Point mutations in a minibinder against a PAS domain-containing protein

The target was a PAS domain-containing protein from Pseudomonadota.

Target sequence: MQGSEPTTGSGAPSGLEALLVAQLSEAAIFADRDGVIRLWNDSAVAIFGFSREEALGRSLDLIIPERLRPAHWQGYHRAIARGATQHGRRSAITRALTGTGETIYVDMSFAVICDSHGGALGSLAIAREATERYRQDKALRERLATLEQAAADRAGS

Starting binder sequence: QRERERRKRLFRRKIAEAKAKLKYYKNEAKKKEGEEDSEDYKFLEYFERELEELANKVDSDDLSLDDLEESDEELEDLILFMDFFYLFHLDVAR

All structures and binding effects described here were predicted by computation, and none was measured.

(1) The binder mutant R13M+F81R showed diminished target binding in the prediction. In the first helix, M13 kept the contact that R13 had made with target A145 but could not form its salt bridge to target E148. In the third helix, F81 had rested against target L68, A71 and H72. R81 retained the first two contacts and donated a hydrogen bond to the backbone of target R67, but no longer reached H72. Binder E76 also shifted toward target Y105 and gave up its salt bridge to target R141. The lost ion pairs and the placement of a charge on a largely nonpolar patch were both plausible costs, and the two mutations could not be separated.

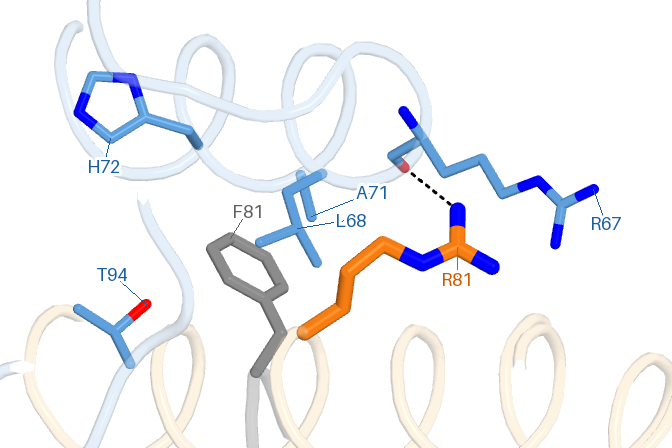
F81R beside target R67, L68, A71, H72 and T94, with the old side chain in gray, the new one in orange and target residues in blue. In every panel, a dashed line is a polar contact in that particular model; only those that persist from model to model count as bonds in the text.

(2) The predicted effect of F43Q on binding was neutral. F43, in the second helix of the binder, had lain against target A71 and Q74, whereas the smaller, polar glutamine touched only A71. A few contacts of the third helix also lapsed, including the hydrogen bond from binder H89 to the backbone of target G75. The aromatic ring at position 43 appeared dispensable, and the starting design remained the parent sequence.

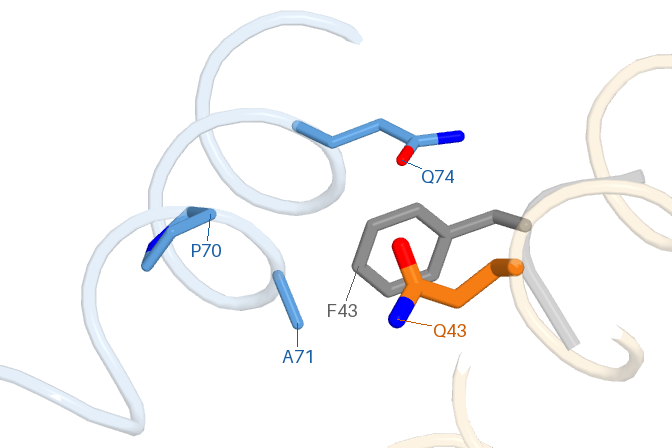
F43Q shown with target P70, A71 and Q74.

(3) Following F84M+F85M, the binder was expected to hold the target about as tightly as the parent sequence did. Both positions lay in the third helix. F84 had contacted target M108, while M84 settled against A92 and T94 on a neighboring target strand. F85 had only grazed target G75, and M85 made fuller contact with it. Methionine is hydrophobic and flexible, so the pair probably exchanged one set of nonpolar contacts for another of similar value. The mutations were not retained.

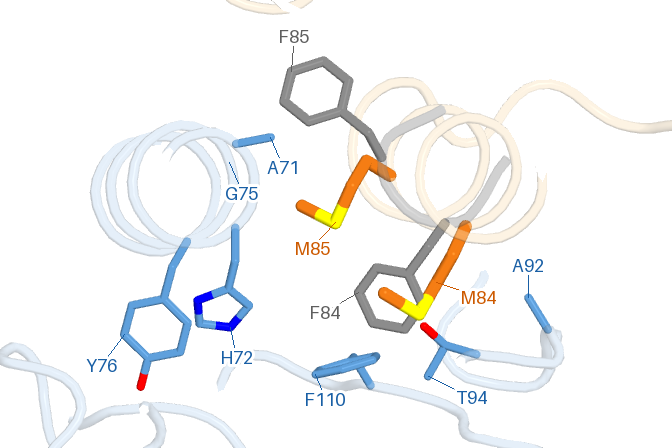
F84M and F85M among target A71, H72, G75, Y76, A92, T94 and F110.

(4) With V92T, the computed affinity held. V92, in the loop after the binder's third helix, had made only marginal contact with target Q86 and H87. T92 formed a backbone hydrogen bond with Q86. Threonine is close to valine in shape, and a single hydrogen bond at the edge of the interface, where water competes for it, may have been worth little. The parent sequence was kept.

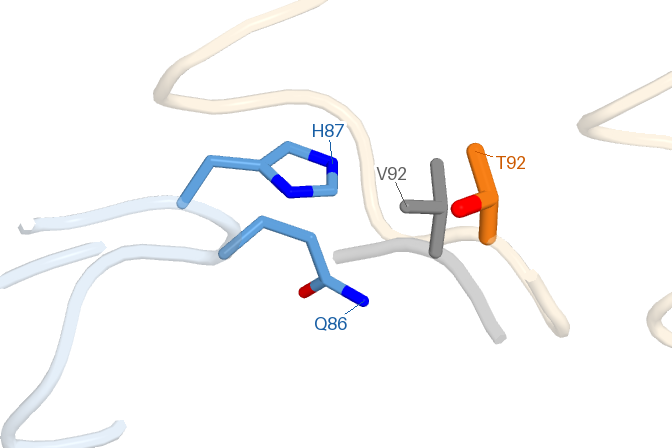
V92T next to target Q86 and H87.

(5) According to the prediction, the F85M variant bound the target no differently from the parent sequence. In place of the faint contact between F85 and target G75, the methionine lay against target H72. Binder Y46 gained contacts with target R67 and A71, and binder E74 replaced a backbone hydrogen bond to R67 with a salt bridge. As in trial 3, these rearrangements brought no net benefit, which suggested that either hydrophobic residue served at position 85. Phenylalanine was left in place.

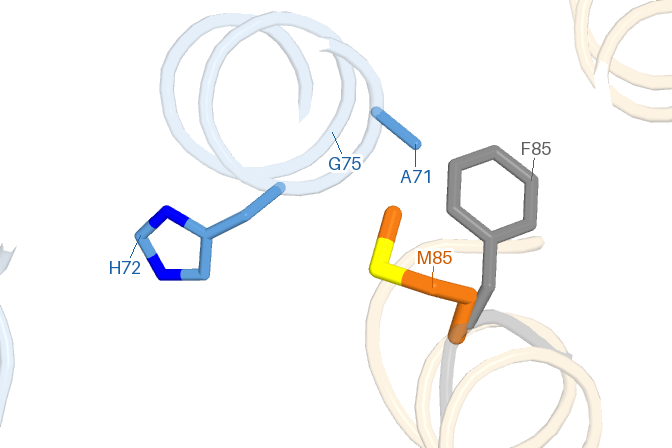
F85M with target A71, H72 and G75.

(6) In terms of modelled binding, F43Q+V92I was neither a gain nor a loss relative to the parent sequence. Of the two target residues touched by F43, Q43 this time kept Q74 rather than A71. I92 made no consistent contact, losing even the slight approach of valine to target Q86 and H87. Together with trials 2 and 4, this indicated that both binder positions tolerated substitution. The variant was not adopted.

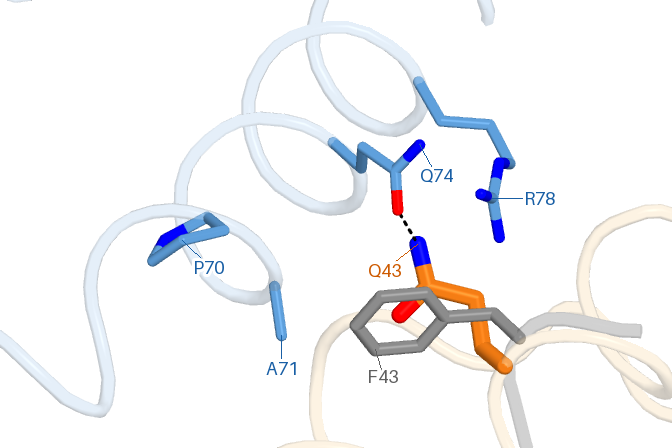
F43Q near target P70, A71, Q74 and R78.

(7) The R9H mutant preserved target binding in the model. R9, in the binder's first helix, had formed a salt bridge with D153 near the C-terminus of the target. The shorter, mostly uncharged histidine instead lay against target Q149, one helical turn earlier, and hydrogen-bonded to it. Either the new contact compensated for the old one or this peripheral salt bridge had contributed little. The parent sequence was unchanged.

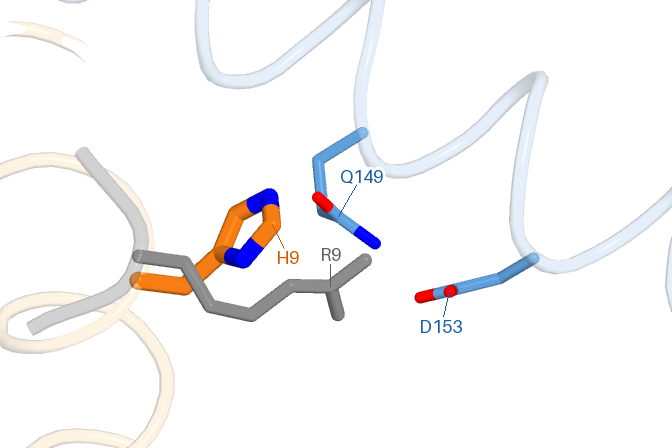
R9H alongside target Q149 and D153.

(8) The effect of H89S on binding was computed to be neutral. H89, at the end of the binder's third helix, had touched target G75 and hydrogen-bonded to its backbone. Serine lost both interactions and showed only a backbone hydrogen bond with target R82. Since so small a residue could stand in for it, the histidine side chain had probably been adding little. The mutation was not kept.

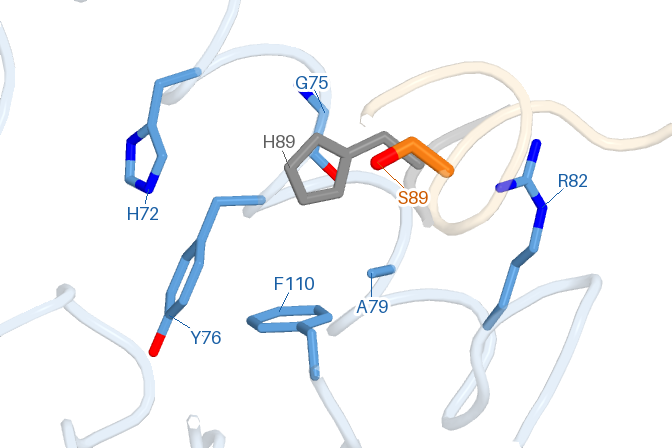
H89S with target H72, G75, Y76, A79, R82 and F110.

(9) Following H89F, the binder was predicted to bind the target more tightly. Whereas histidine had reached only target G75, phenylalanine packed against target H72, G75, Y76 and F110 and made a backbone hydrogen bond with target R82. Serine had made a similar bond without benefit, so the gain most likely came from the ring. Glycine has no side chain, and G75 presumably left a recess among aromatic neighbors that a nonpolar ring filled better than histidine or serine. H89F was carried into the parent sequence.

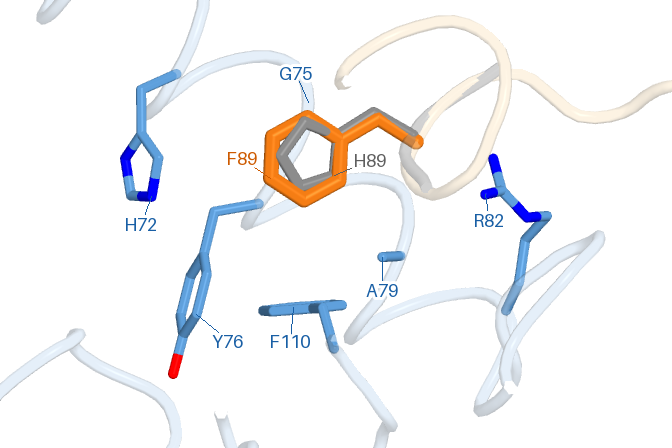
F89 and the histidine it replaced, with target H72, G75, Y76, A79, R82 and F110.

(10) As a result of F84R+R94E, the predicted affinity decreased. In the current parent sequence, F84 lay on target T94 and M108. R84 kept the contact with T94 and added a hydrogen bond to it, but lost M108. At the binder's C-terminus, R94 had only brushed target Q86, and E94 had no stable partner. Methionine had been tolerated at position 84 in trial 3, despite also losing M108, so the cost may have come from introducing a charge against the target's sheet. The charge reversal at binder position 94 could also have contributed, and both mutations were discarded.

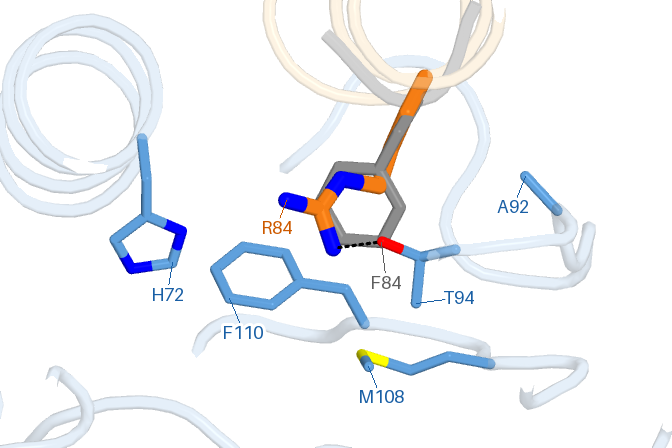
F84R facing target H72, A92, T94, M108 and F110.

(11) The model indicated that the D72Y variant bound the target much as the parent sequence did. D72, in the binder's third helix, had formed a salt bridge with target K138 while sitting close to the like-charged target E142. Tyrosine removed both interactions and scarcely reached E142. The lost attraction and the relieved repulsion may have roughly cancelled. Several contacts of binder R13 and K14 also shifted without evident consequence, and the aspartate was retained.

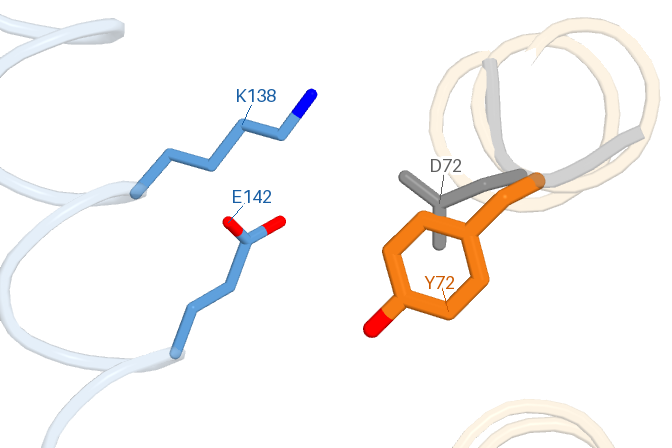
D72Y near target K138 and E142.

(12) In terms of predicted binding, F43Q+D83Y was an improvement over the parent sequence. D83, in the binder's third helix, had made no lasting contact with the target. The longer tyrosine packed on target A92 and hydrogen-bonded to target R90, extending the interface. Q43 kept the contact with target A71 but not Q74, while binder F47 and E39 came to rest on target A71 and R78, respectively. F43Q had been neutral in trial 2, which made the tyrosine the likelier source of the gain. However, D83Y was not tested alone and the parent sequence had since changed, so a joint effect could not be excluded. Both mutations were carried forward.

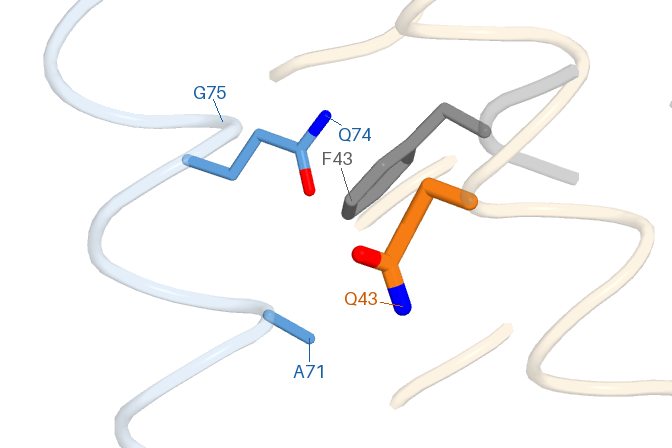
F43Q with target A71, Q74 and G75.

(13) The E52Q mutant was predicted to preserve target binding. Neither glutamate nor glutamine at this position in the binder's second helix engaged the target, consistent with the lack of effect. The hydrogen bond between binder Y83 and target R90 was absent in this variant, which suggested that it was not essential. The mutation was not adopted.

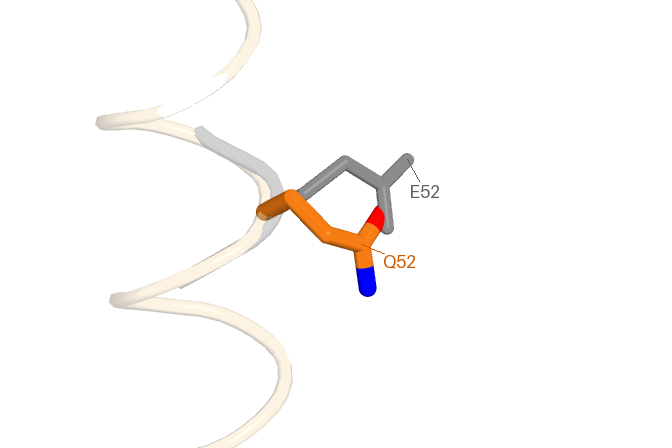
E52Q, with no target residue close enough to be drawn.

(14) The modelled effect of Y46L on binding was neutral. Y46, also in the second helix, had touched the target in some earlier variants but did not do so consistently in the parent sequence, and neither did leucine. The exchange therefore removed and added nothing evident at the interface, and the tyrosine stayed.

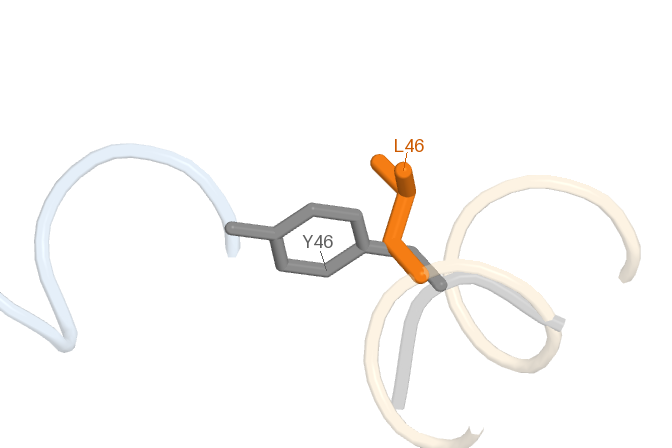
Y46L, which had no target residue near enough to show.

(15) Following F47M+E73K, the binder was expected to bind the target less tightly. F47, in the second helix, had packed on target A71, which M47 hardly reached. E73, in the third helix, had been in slight contact with target R95, and K73 made no stable contact. Binder E76 moved toward target Y105 and lost its salt bridge to target R141, as in trial 1, and binder D77 lost its hydrogen bond to Y105. Poorer coverage of A71, or a positive charge near R95 that disturbed the acidic residues, could each have explained the result. Neither mutation was isolated, and neither was kept.

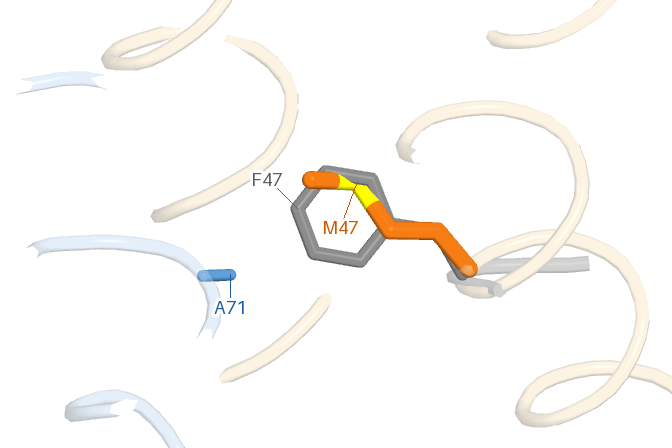
F47M beside target A71.

(16) With L10F+F88V, the computed affinity fell. In the third helix, F88 had spanned target H87, R90, S91, S109 and F110, whereas the much shorter valine reached only F110. In the first helix, L10 had touched target E142, and F10 lay instead on target A145 and Q149, while binder R9 and R13 lost their own contacts with those residues. The reduced packing at position 88 was a plausible cause, although the disturbance of the first helix could not be ruled out. The parent sequence was retained.

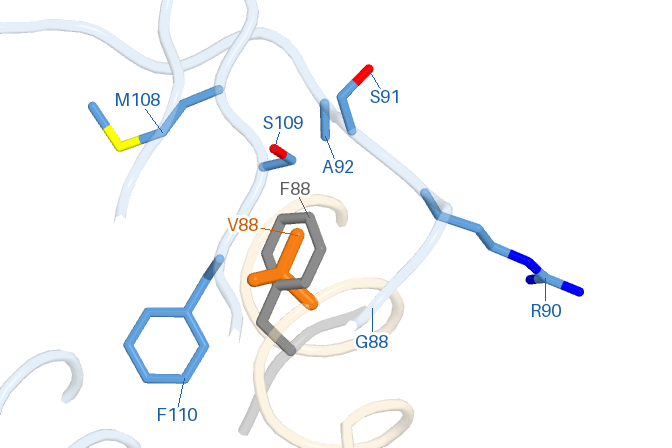
F88V among target G88, R90, S91, A92, M108, S109 and F110.

The best design was the product of trial 12 and carried F43Q+D83Y+H89F. It was predicted to bind far better than the starting design, and its interface was modelled with confidence.

Final binder sequence: QRERERRKRLFRRKIAEAKAKLKYYKNEAKKKEGEEDSEDYKQLEYFERELEELANKVDSDDLSLDDLEESDEELEDLILFMYFFYLFFLDVAR

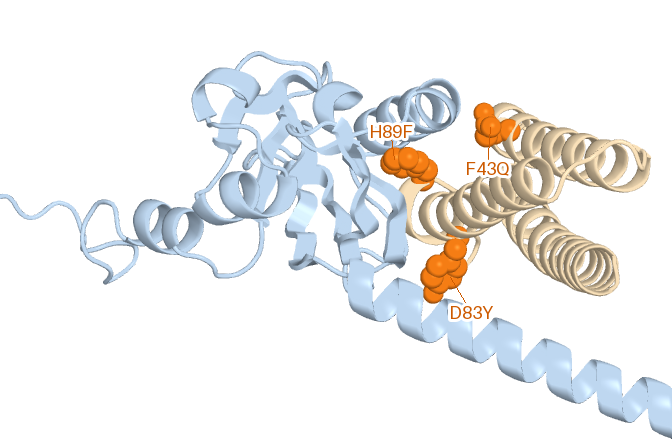
The final complex, with the target in pale blue, the binder in pale orange and the side chains that differ from the start as orange spheres.

Overall, the predictions favored a binder that presented large hydrophobic side chains along its third helix. The clearest preference was for phenylalanine at position 89, against target H72, G75, Y76 and F110. Binder L80, F81, F84 and F88 covered the adjoining surface, including target I93, Y105, L68, A71, M108 and F110. Tyrosine at position 83, introduced with Q43, extended this face to target R90 and A92.

Complementary charges bordered the nonpolar face. Binder D40 paired with target R78 and R82, binder E76 with target R141, binder D77 with target R95, and binder R13 with target E148, although none of these pairs was tested alone. Binder positions 9, 43, 46, 52, 72, 85 and 92 tolerated the substitutions tried, and a new hydrogen bond at the rim was not enough to improve predicted binding. The predictions argued against arginine at 81 or 84, valine at 88, methionine at 47 and lysine at 73, with the reservation that each was seen only alongside a second mutation.